The target was a cyclic nucleotide-binding domain-containing protein from Desulfobacterales, possibly just one domain of it. The binding site lay across its helices and an adjoining loop, mixing nonpolar side chains with charged and polar ones.

Target sequence: MKKNNATRENKMRKDIINYLIDFPLFDALKGNQLNIVAEHMNYYEIDKGEILFKEGDKGDYICFVLDGVIDVLKKSVTGDSIVISVLPKGRSFGEMSILDNFPRSATAKARTKSCFLTLNQAGFDTILKDYPQIGITILKGISRILSQNLRQTSSRLADYILPIA

Starting design, a 69-residue helical minibinder: MSGERLYDILSAVRQDEEVREAFAAARGSSYAAALVLIELILEAAEEGAPFDEPENRAEFRRRFEERLQ

Predicted starting complex, target first:
Amino acid sequence: MKKNNATRENKMRKDIINYLIDFPLFDALKGNQLNIVAEHMNYYEIDKGEILFKEGDKGDYICFVLDGVIDVLKKSVTGDSIVISVLPKGRSFGEMSILDNFPRSATAKARTKSCFLTLNQAGFDTILKDYPQIGITILKGISRILSQNLRQTSSRLADYILPIA
Amino acid sequence: MSGERLYDILSAVRQDEEVREAFAAARGSSYAAALVLIELILEAAEEGAPFDEPENRAEFRRRFEERLQ
Repeated sequence: MKKNNATRENKMRKDIINYLIDFPLFDALKGNQLNIVAEHMNYYEIDKGEILFKEGDKGDYICFVLDGVIDVLKKSVTGDSIVISVLPKGRSFGEMSILDNFPRSATAKARTKSCFLTLNQAGFDTILKDYPQIGITILKGISRILSQNLRQTSSRLADYILPIA
Repeated sequence: MSGERLYDILSAVRQDEEVREAFAAARGSSYAAALVLIELILEAAEEGAPFDEPENRAEFRRRFEERLQ
């Protein structure tokens, strides 16, 4: 077995739990439940300027920023890449990957040296099957995040346009 | 609610080609489609109907397309 990754993951287990309490997705989970979630996560480090994933890549994991800053880039109609969101420590993204494998809608690129956790579909499915209360809590948390995102990025721009009598 | 049931529903939804097509064809925000999908998965789990029955999957598809309108 690969000793370095397994050793780093075990050493980080306690630290991972401490980070998870700050993510809104896990707000309703207790300490032992956070322990179970952490067991299904993977830890990654990425250098400044490196790409986590590109627009169009298969999306099958959620990312949780532990440190650093991630830029979310989208190609404009003219083909230029523009930063549409900035994700600091404590933010998560890609929550829809729990539901489907649709392509990533944007590119994620490290603005600074960063580290993050992932939860892939297989890990979530195991949690859901063995610990349904945890899985339901995560699903409800995703709904909350999606509702907030929908309000901010609504295709109904009339909600943000000043009223015209 | 059993975890096996929730997993069965989620797994069936991911594998249902007509649900996948309706989800991909959603013209609104992918956020809106995902929100509706989660709501329906949780509702189906509470209702107790066996999800390997084609009739119940067809009802799920109908609700999904209706709510995306």

All structures and binding effects here, however plausible, are predictions rather than measurements. Each step mutated the best design so far and was compared with it. Residues cited with numbers below 70 are the binder's, and all higher ones are the target's.

## Step 1

Leu6 to Pro, Leu10 to Trp and Ile38 to Leu came together. Leu6 had rested against the target's Leu128, Pro132 and Ile136, Leu10 against Phe124, and Ile38 against Leu99, Leu139, Ile142 and Ser143. Predicted binding was greatly reduced, and no reliable complex emerged. Proline may have disrupted the first helix, or tryptophan crowded the interface.

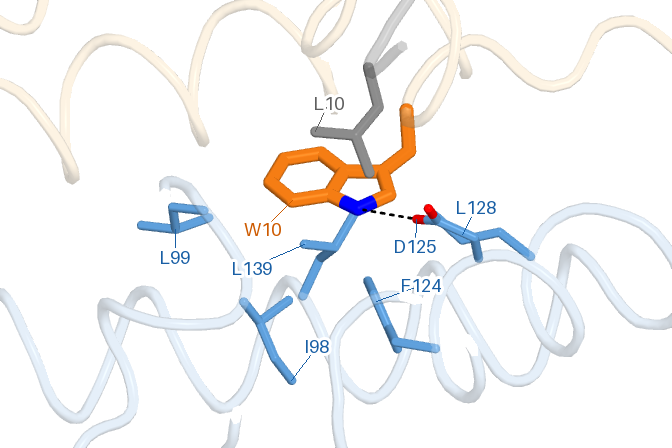
Leu10 to Trp near Phe124 and Leu128, with the old side chain gray, the new one orange and target residues blue. Each close-up shows one of several predicted models, with close polar atoms joined by dashes; the text follows the consensus of the predictions, so the two can differ.

## Step 2

Tyr31 to Gln replaced a ring touching Met96, Leu146, Asn149 and Leu150, while Ala34 to Leu replaced a methyl touching only Met96. Predicted binding improved, and both mutations were carried forward. Gln31 kept the two leucine contacts and hydrogen-bonded to Asn149. Leu34 reached Glu95, Met96, Ile98, Leu99 and Leu146, plausibly filling a mostly nonpolar hollow. The binder's Arg20 also gained a salt bridge to Asp100.

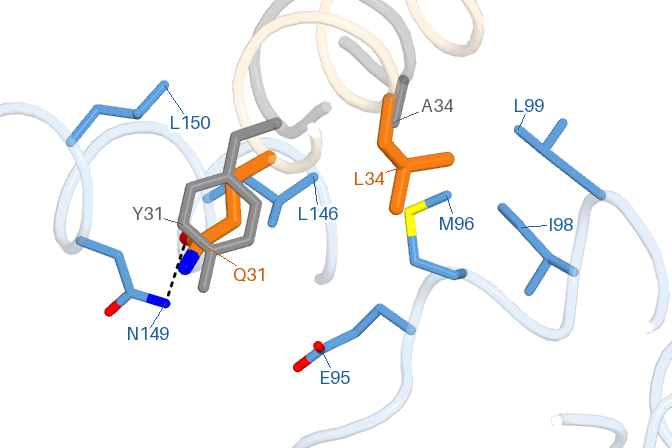
Tyr31 to Gln and Ala34 to Leu near Met96, Leu146 and Asn149.

## Step 3

Tyr7 to Lys changed a residue lying against Asp125, Leu128 and Lys129, and Leu34 to Gln altered the occupant of that hollow. The modelled interaction became much weaker. Lys7 touched only Lys129, a like charge, and Gln34 only Met96. Both polar replacements probably suited their surroundings poorly.

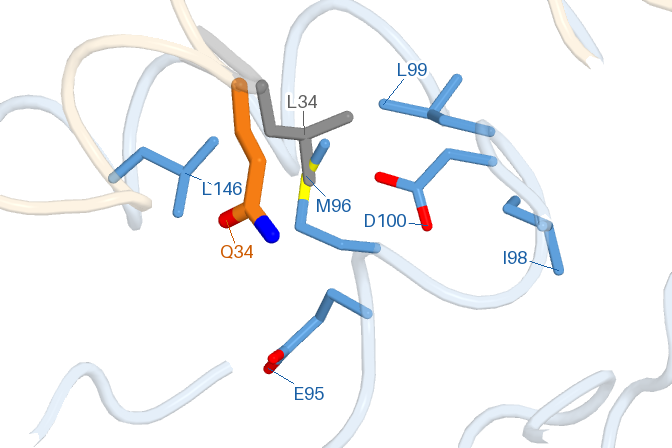
Leu34 to Gln near Met96, Leu99 and Leu146.

## Step 4

The mutations were Leu10 to Arg, Ala32 to Gly and Leu37 to Ala. Leu10 had grazed Ile98, Leu99, Phe124, Asp125 and Leu128, Ala32 had met Leu150, and Leu37 had met Leu99. Predicted binding fell sharply, leaving no trustworthy arrangement. A charge among nonpolar residues, a looser helix or lost packing could each have contributed.

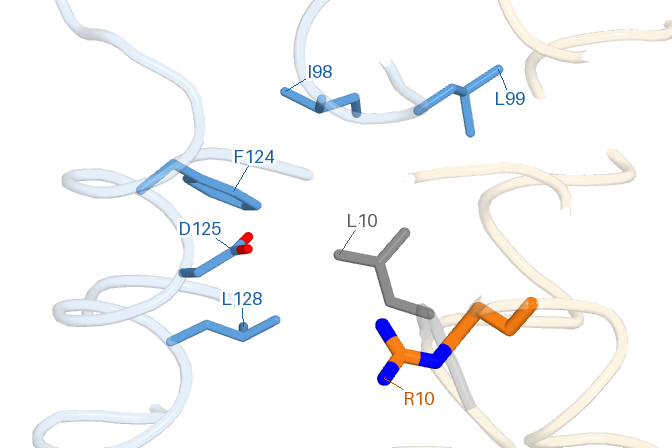
Leu10 to Arg, overlaid on the earlier complex, near Ile98, Phe124 and Leu128.

## Step 5

Tyr7 to Ala removed the ring beside Asp125, Leu128 and Lys129. Arg14 to Gln replaced a side chain that hydrogen-bonded to the backbone of Ile98 and Leu99, touched Gln121 and formed a salt bridge with Asp125. A large reduction in predicted binding followed. Ala7 lost Asp125, and Gln14 kept only the bond to Ile98. Shorter and neutral, glutamine apparently could not link the backbone to the acid.

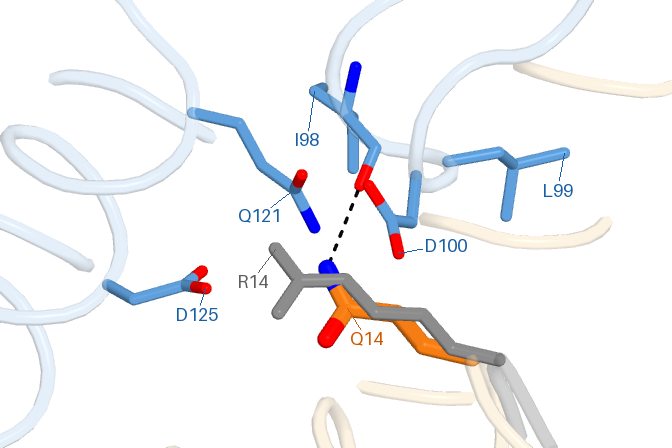
Arg14 to Gln near Ile98, Leu99 and Asp125.

## Step 6

Tyr7 to His, Arg20 to Tyr and Ala32 to Leu changed residues contacting, respectively, the Asp125 to Lys129 stretch, Asp100 and Leu150. The modelled interaction weakened. His7 missed Leu128, Tyr20 traded the salt bridge for contact with Phe102, and Leu32 found no new partner. The lost charge pair and smaller ring at position 7 may both have mattered.

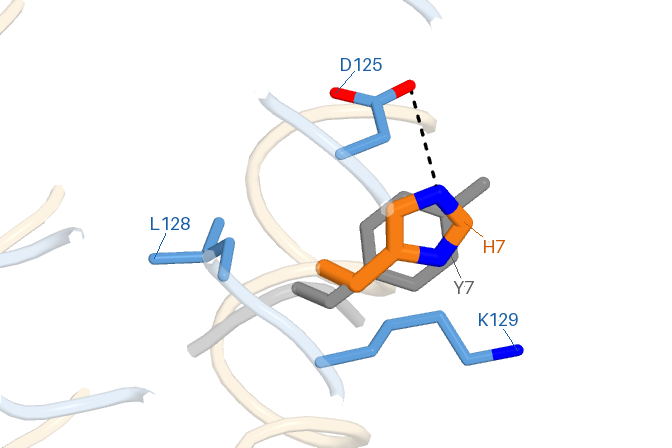
Tyr7 to His near Asp125, Leu128 and Lys129.

## Step 7

Arg14 to Met replaced the link between Asp125 and the target backbone, and Phe23 to Met a ring against Met96, Leu99 and Phe102. Predicted binding was reduced. Met14 touched Leu99 and Asp100 without any polar bonds, and Met23 retained only Phe102. Flexible nonpolar chains seemed to replace neither the charge nor the broad ring.

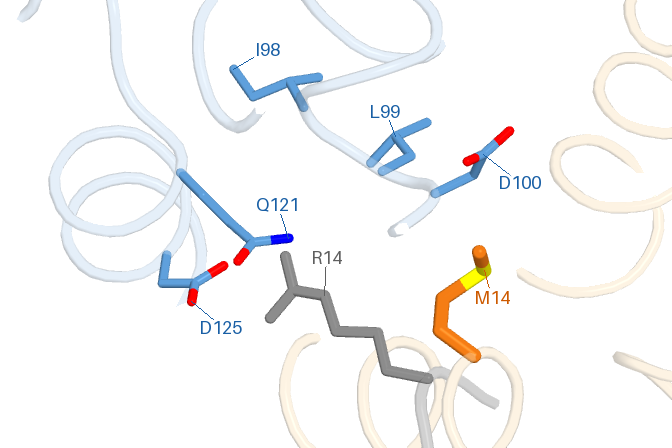
Arg14 to Met near Leu99, Asp100 and Asp125.

## Step 8

Gly3 to Tyr and Leu10 to Ser altered two lightly engaged positions, the first near Leu128, Lys129 and Pro132, the second near Ile98, Phe124 and their neighbours. The modelled interaction got weaker. Tyr3 lay against Pro132 and hydrogen-bonded to Gln133, but Ser10 only skimmed Phe124 and Leu128, and Arg14 and Arg20 each lost a polar bond. The new edge contacts perhaps could not offset looser central packing.

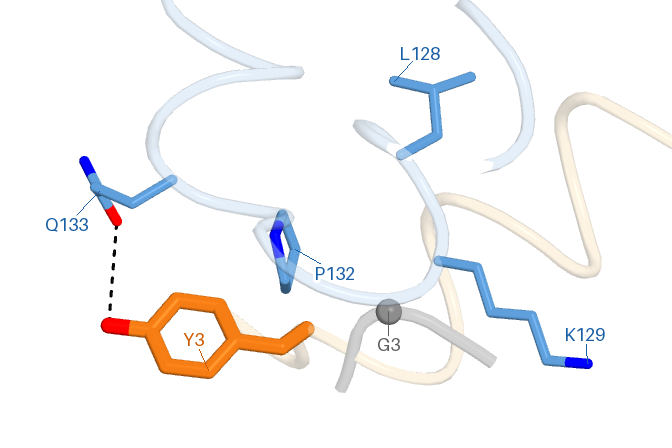
Gly3 to Tyr near Pro132 and Gln133.

## Step 9

Glu4 to Leu and Leu10 to Ile, at positions brushing Lys129 and the patch around Phe124 respectively, accompanied Arg14 to Glu at the Asp125 salt bridge. Predicted binding was severely reduced, with no dependable placement of the binder. Repulsion between Glu14 and Asp125 was a likely contributor.

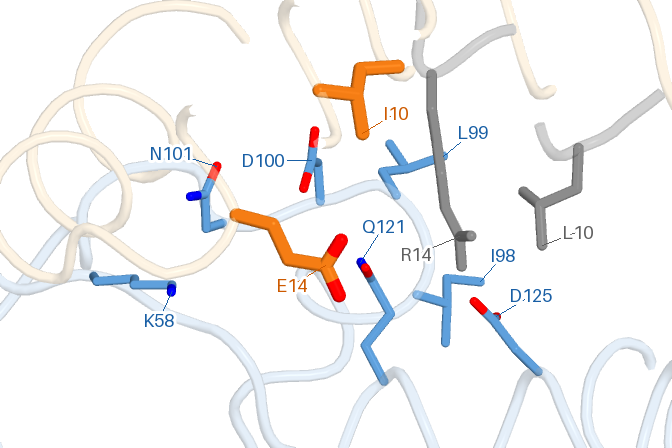
Arg14 to Glu and Leu10 to Ile, overlaid on the earlier complex, near Ile98 and Asp125.

## Step 10

Ser30 to Pro changed a neighbour of Met96, Gln31 to Glu the partner of Asn149, and Leu34 to Ala the residue in the hollow. Predicted binding was essentially unchanged, and the step 2 design stayed. All three new residues touched Met96, and Glu31 kept Leu146 and Leu150 without the hydrogen bond. Ala34 gave up most of leucine's contacts, while Ile38 regained Leu99. The contacts did not fully explain this tolerance, but Leu34 appeared dispensable in this combination.

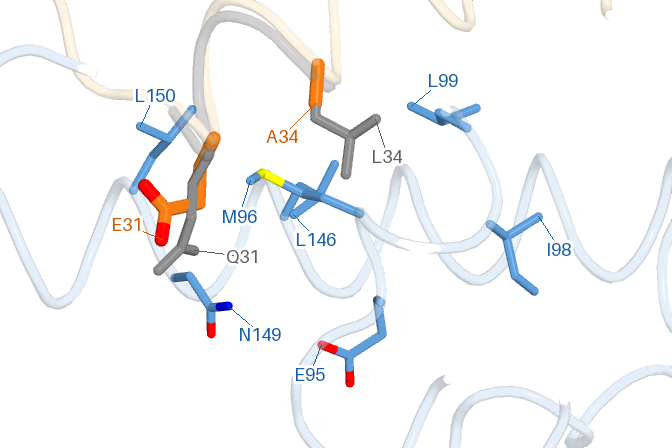
Leu34 to Ala and Gln31 to Glu near Met96, Leu146 and Asn149.

## Step 11

Arg20 to Glu, Phe23 to His and Leu34 to Phe altered the partner of Asp100 and two residues against Met96 and Leu99. The result was a weaker modelled interaction. Glu20 touched Phe102 instead, His23 scarcely reached Asp100, and Phe34 added Ile142 but lost Ile98. Since Phe34 remained well packed, the lost salt bridge and ring contacts at position 23 seemed likelier causes.

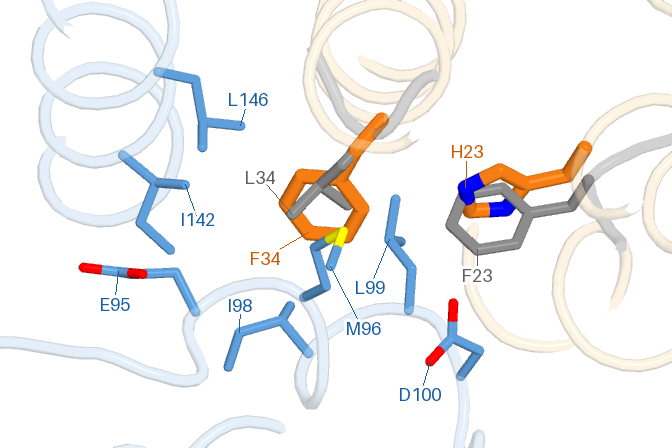
Leu34 to Phe and Phe23 to His near Met96, Leu99 and Ile142.

## Step 12

Leu6 to Val, Arg27 to Ser and Leu42 to Val came together. Leu6 had touched Leu128 and Ile136, Arg27 had no lasting target partner, and Leu42 had grazed Leu139 and Lys140. The modelled interaction grew stronger, and all three were carried forward. Val6 added Pro132, Val42 settled against Leu139 and Lys140, and Ser27 remained unengaged. The binder's Glu46 gained a salt bridge to Lys140, although Gln31 lost its hydrogen bond. The shorter valines may have let the helices sit closer.

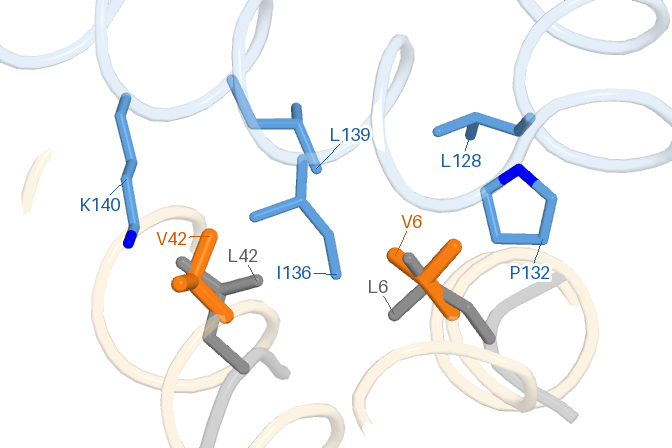
Leu6 to Val and Leu42 to Val near Pro132, Ile136, Leu139 and Lys140.

## Step 13

Gln31 to His changed a contact with Leu146 and Leu150, and Leu37 to Lys one with Leu99. Predicted binding dropped steeply, and no credible complex formed. Position 31 had accepted varied side chains, which cast suspicion on the charge beside nonpolar Leu99.

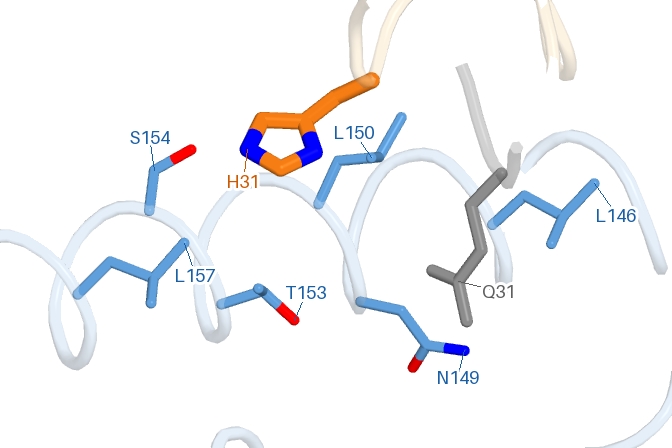
Gln31 to His, overlaid on the earlier complex, near Leu146, Asn149 and Leu150.

## Step 14

Ser2 to Leu, at a position without a steady target partner, was paired with Leu37 to Tyr, against Leu99. The modelled interaction was far weaker, and the binder's placement uncertain. Tyrosine may have been too bulky for leucine's space.

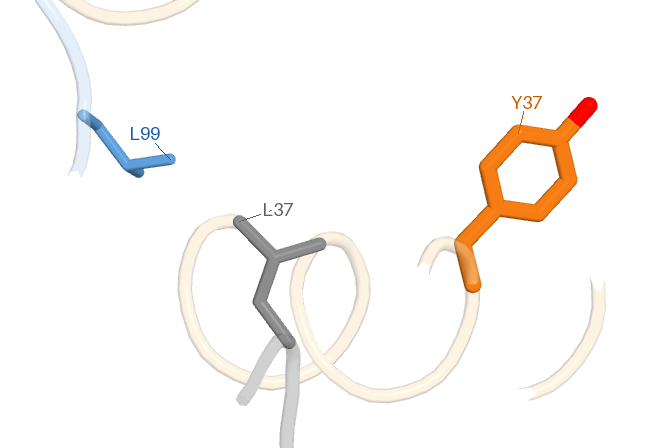
Leu37 to Tyr, overlaid on the earlier complex, beside Leu99.

## Step 15

Gly3 to Ala and Glu4 to Leu, both at positions skimming Pro132, joined Leu37 to Asn beside Leu99. Predicted binding was much reduced, without a convincing complex. Polar asparagine plausibly spoiled packing against the target or within the binder.

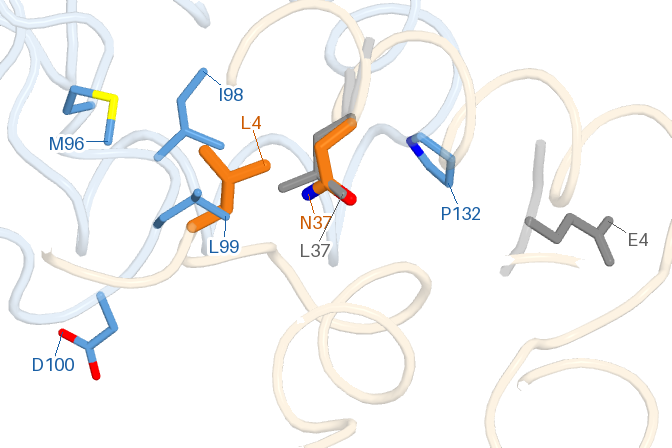
Leu37 to Asn and Glu4 to Leu, overlaid on the earlier complex, near Leu99 and Pro132.

## Step 16

Leu10 to Ser and Leu37 to Tyr replaced the leucines against Ile98 and Leu99, respectively. The modelled interaction weakened greatly, and no reliable arrangement was found. Ser10 had allowed a complex in step 8, on an earlier design, so Tyr37 was the stronger suspect.

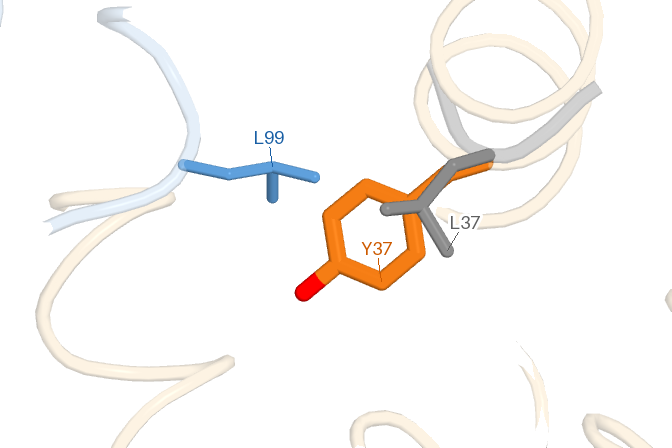
Leu37 to Tyr, overlaid on the earlier complex, next to Leu99.

## The best design and its interface

The step 12 design was best overall, with a confidently modelled interface and predicted binding far improved over the start. It carried Val6, Ser27, Gln31, Leu34 and Val42.

Final sequence: MSGERVYDILSAVRQDEEVREAFAAASGSSQAALLVLIELIVEAAEEGAPFDEPENRAEFRRRFEERLQ

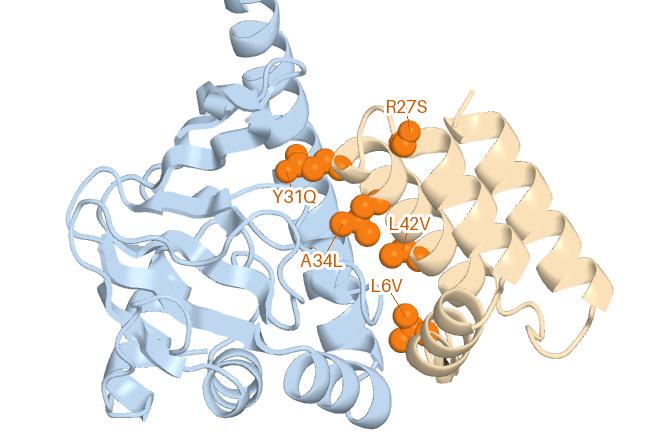
The whole final complex, with the target pale blue, the binder pale orange and side chains that differ from the start as orange spheres.

No mutation was tested alone, so the lessons for individual positions remained inferences. The predictions favored a nonpolar centre: Leu10 against the target's Ile98, Phe23 against Met96, Leu99 and Phe102, and Leu37 against Leu99, with Leu35 and Ile38 alongside. Leucine suited position 34, though alanine was tolerated in one combination, and compact valines suited positions 6 and 42.

Around that centre, they favored Arg14 linking Asp125 to the Ile98 backbone, Tyr7 against Leu128 and Lys129, Arg20 near Asp100 and Glu46 paired with Lys140. They disfavored proline in the first helix, an acid facing Asp125 and replacing Leu10. Above all, they favored keeping leucine at position 37, where every variant, whether smaller, larger, polar or charged, came with the loss of a reliable complex.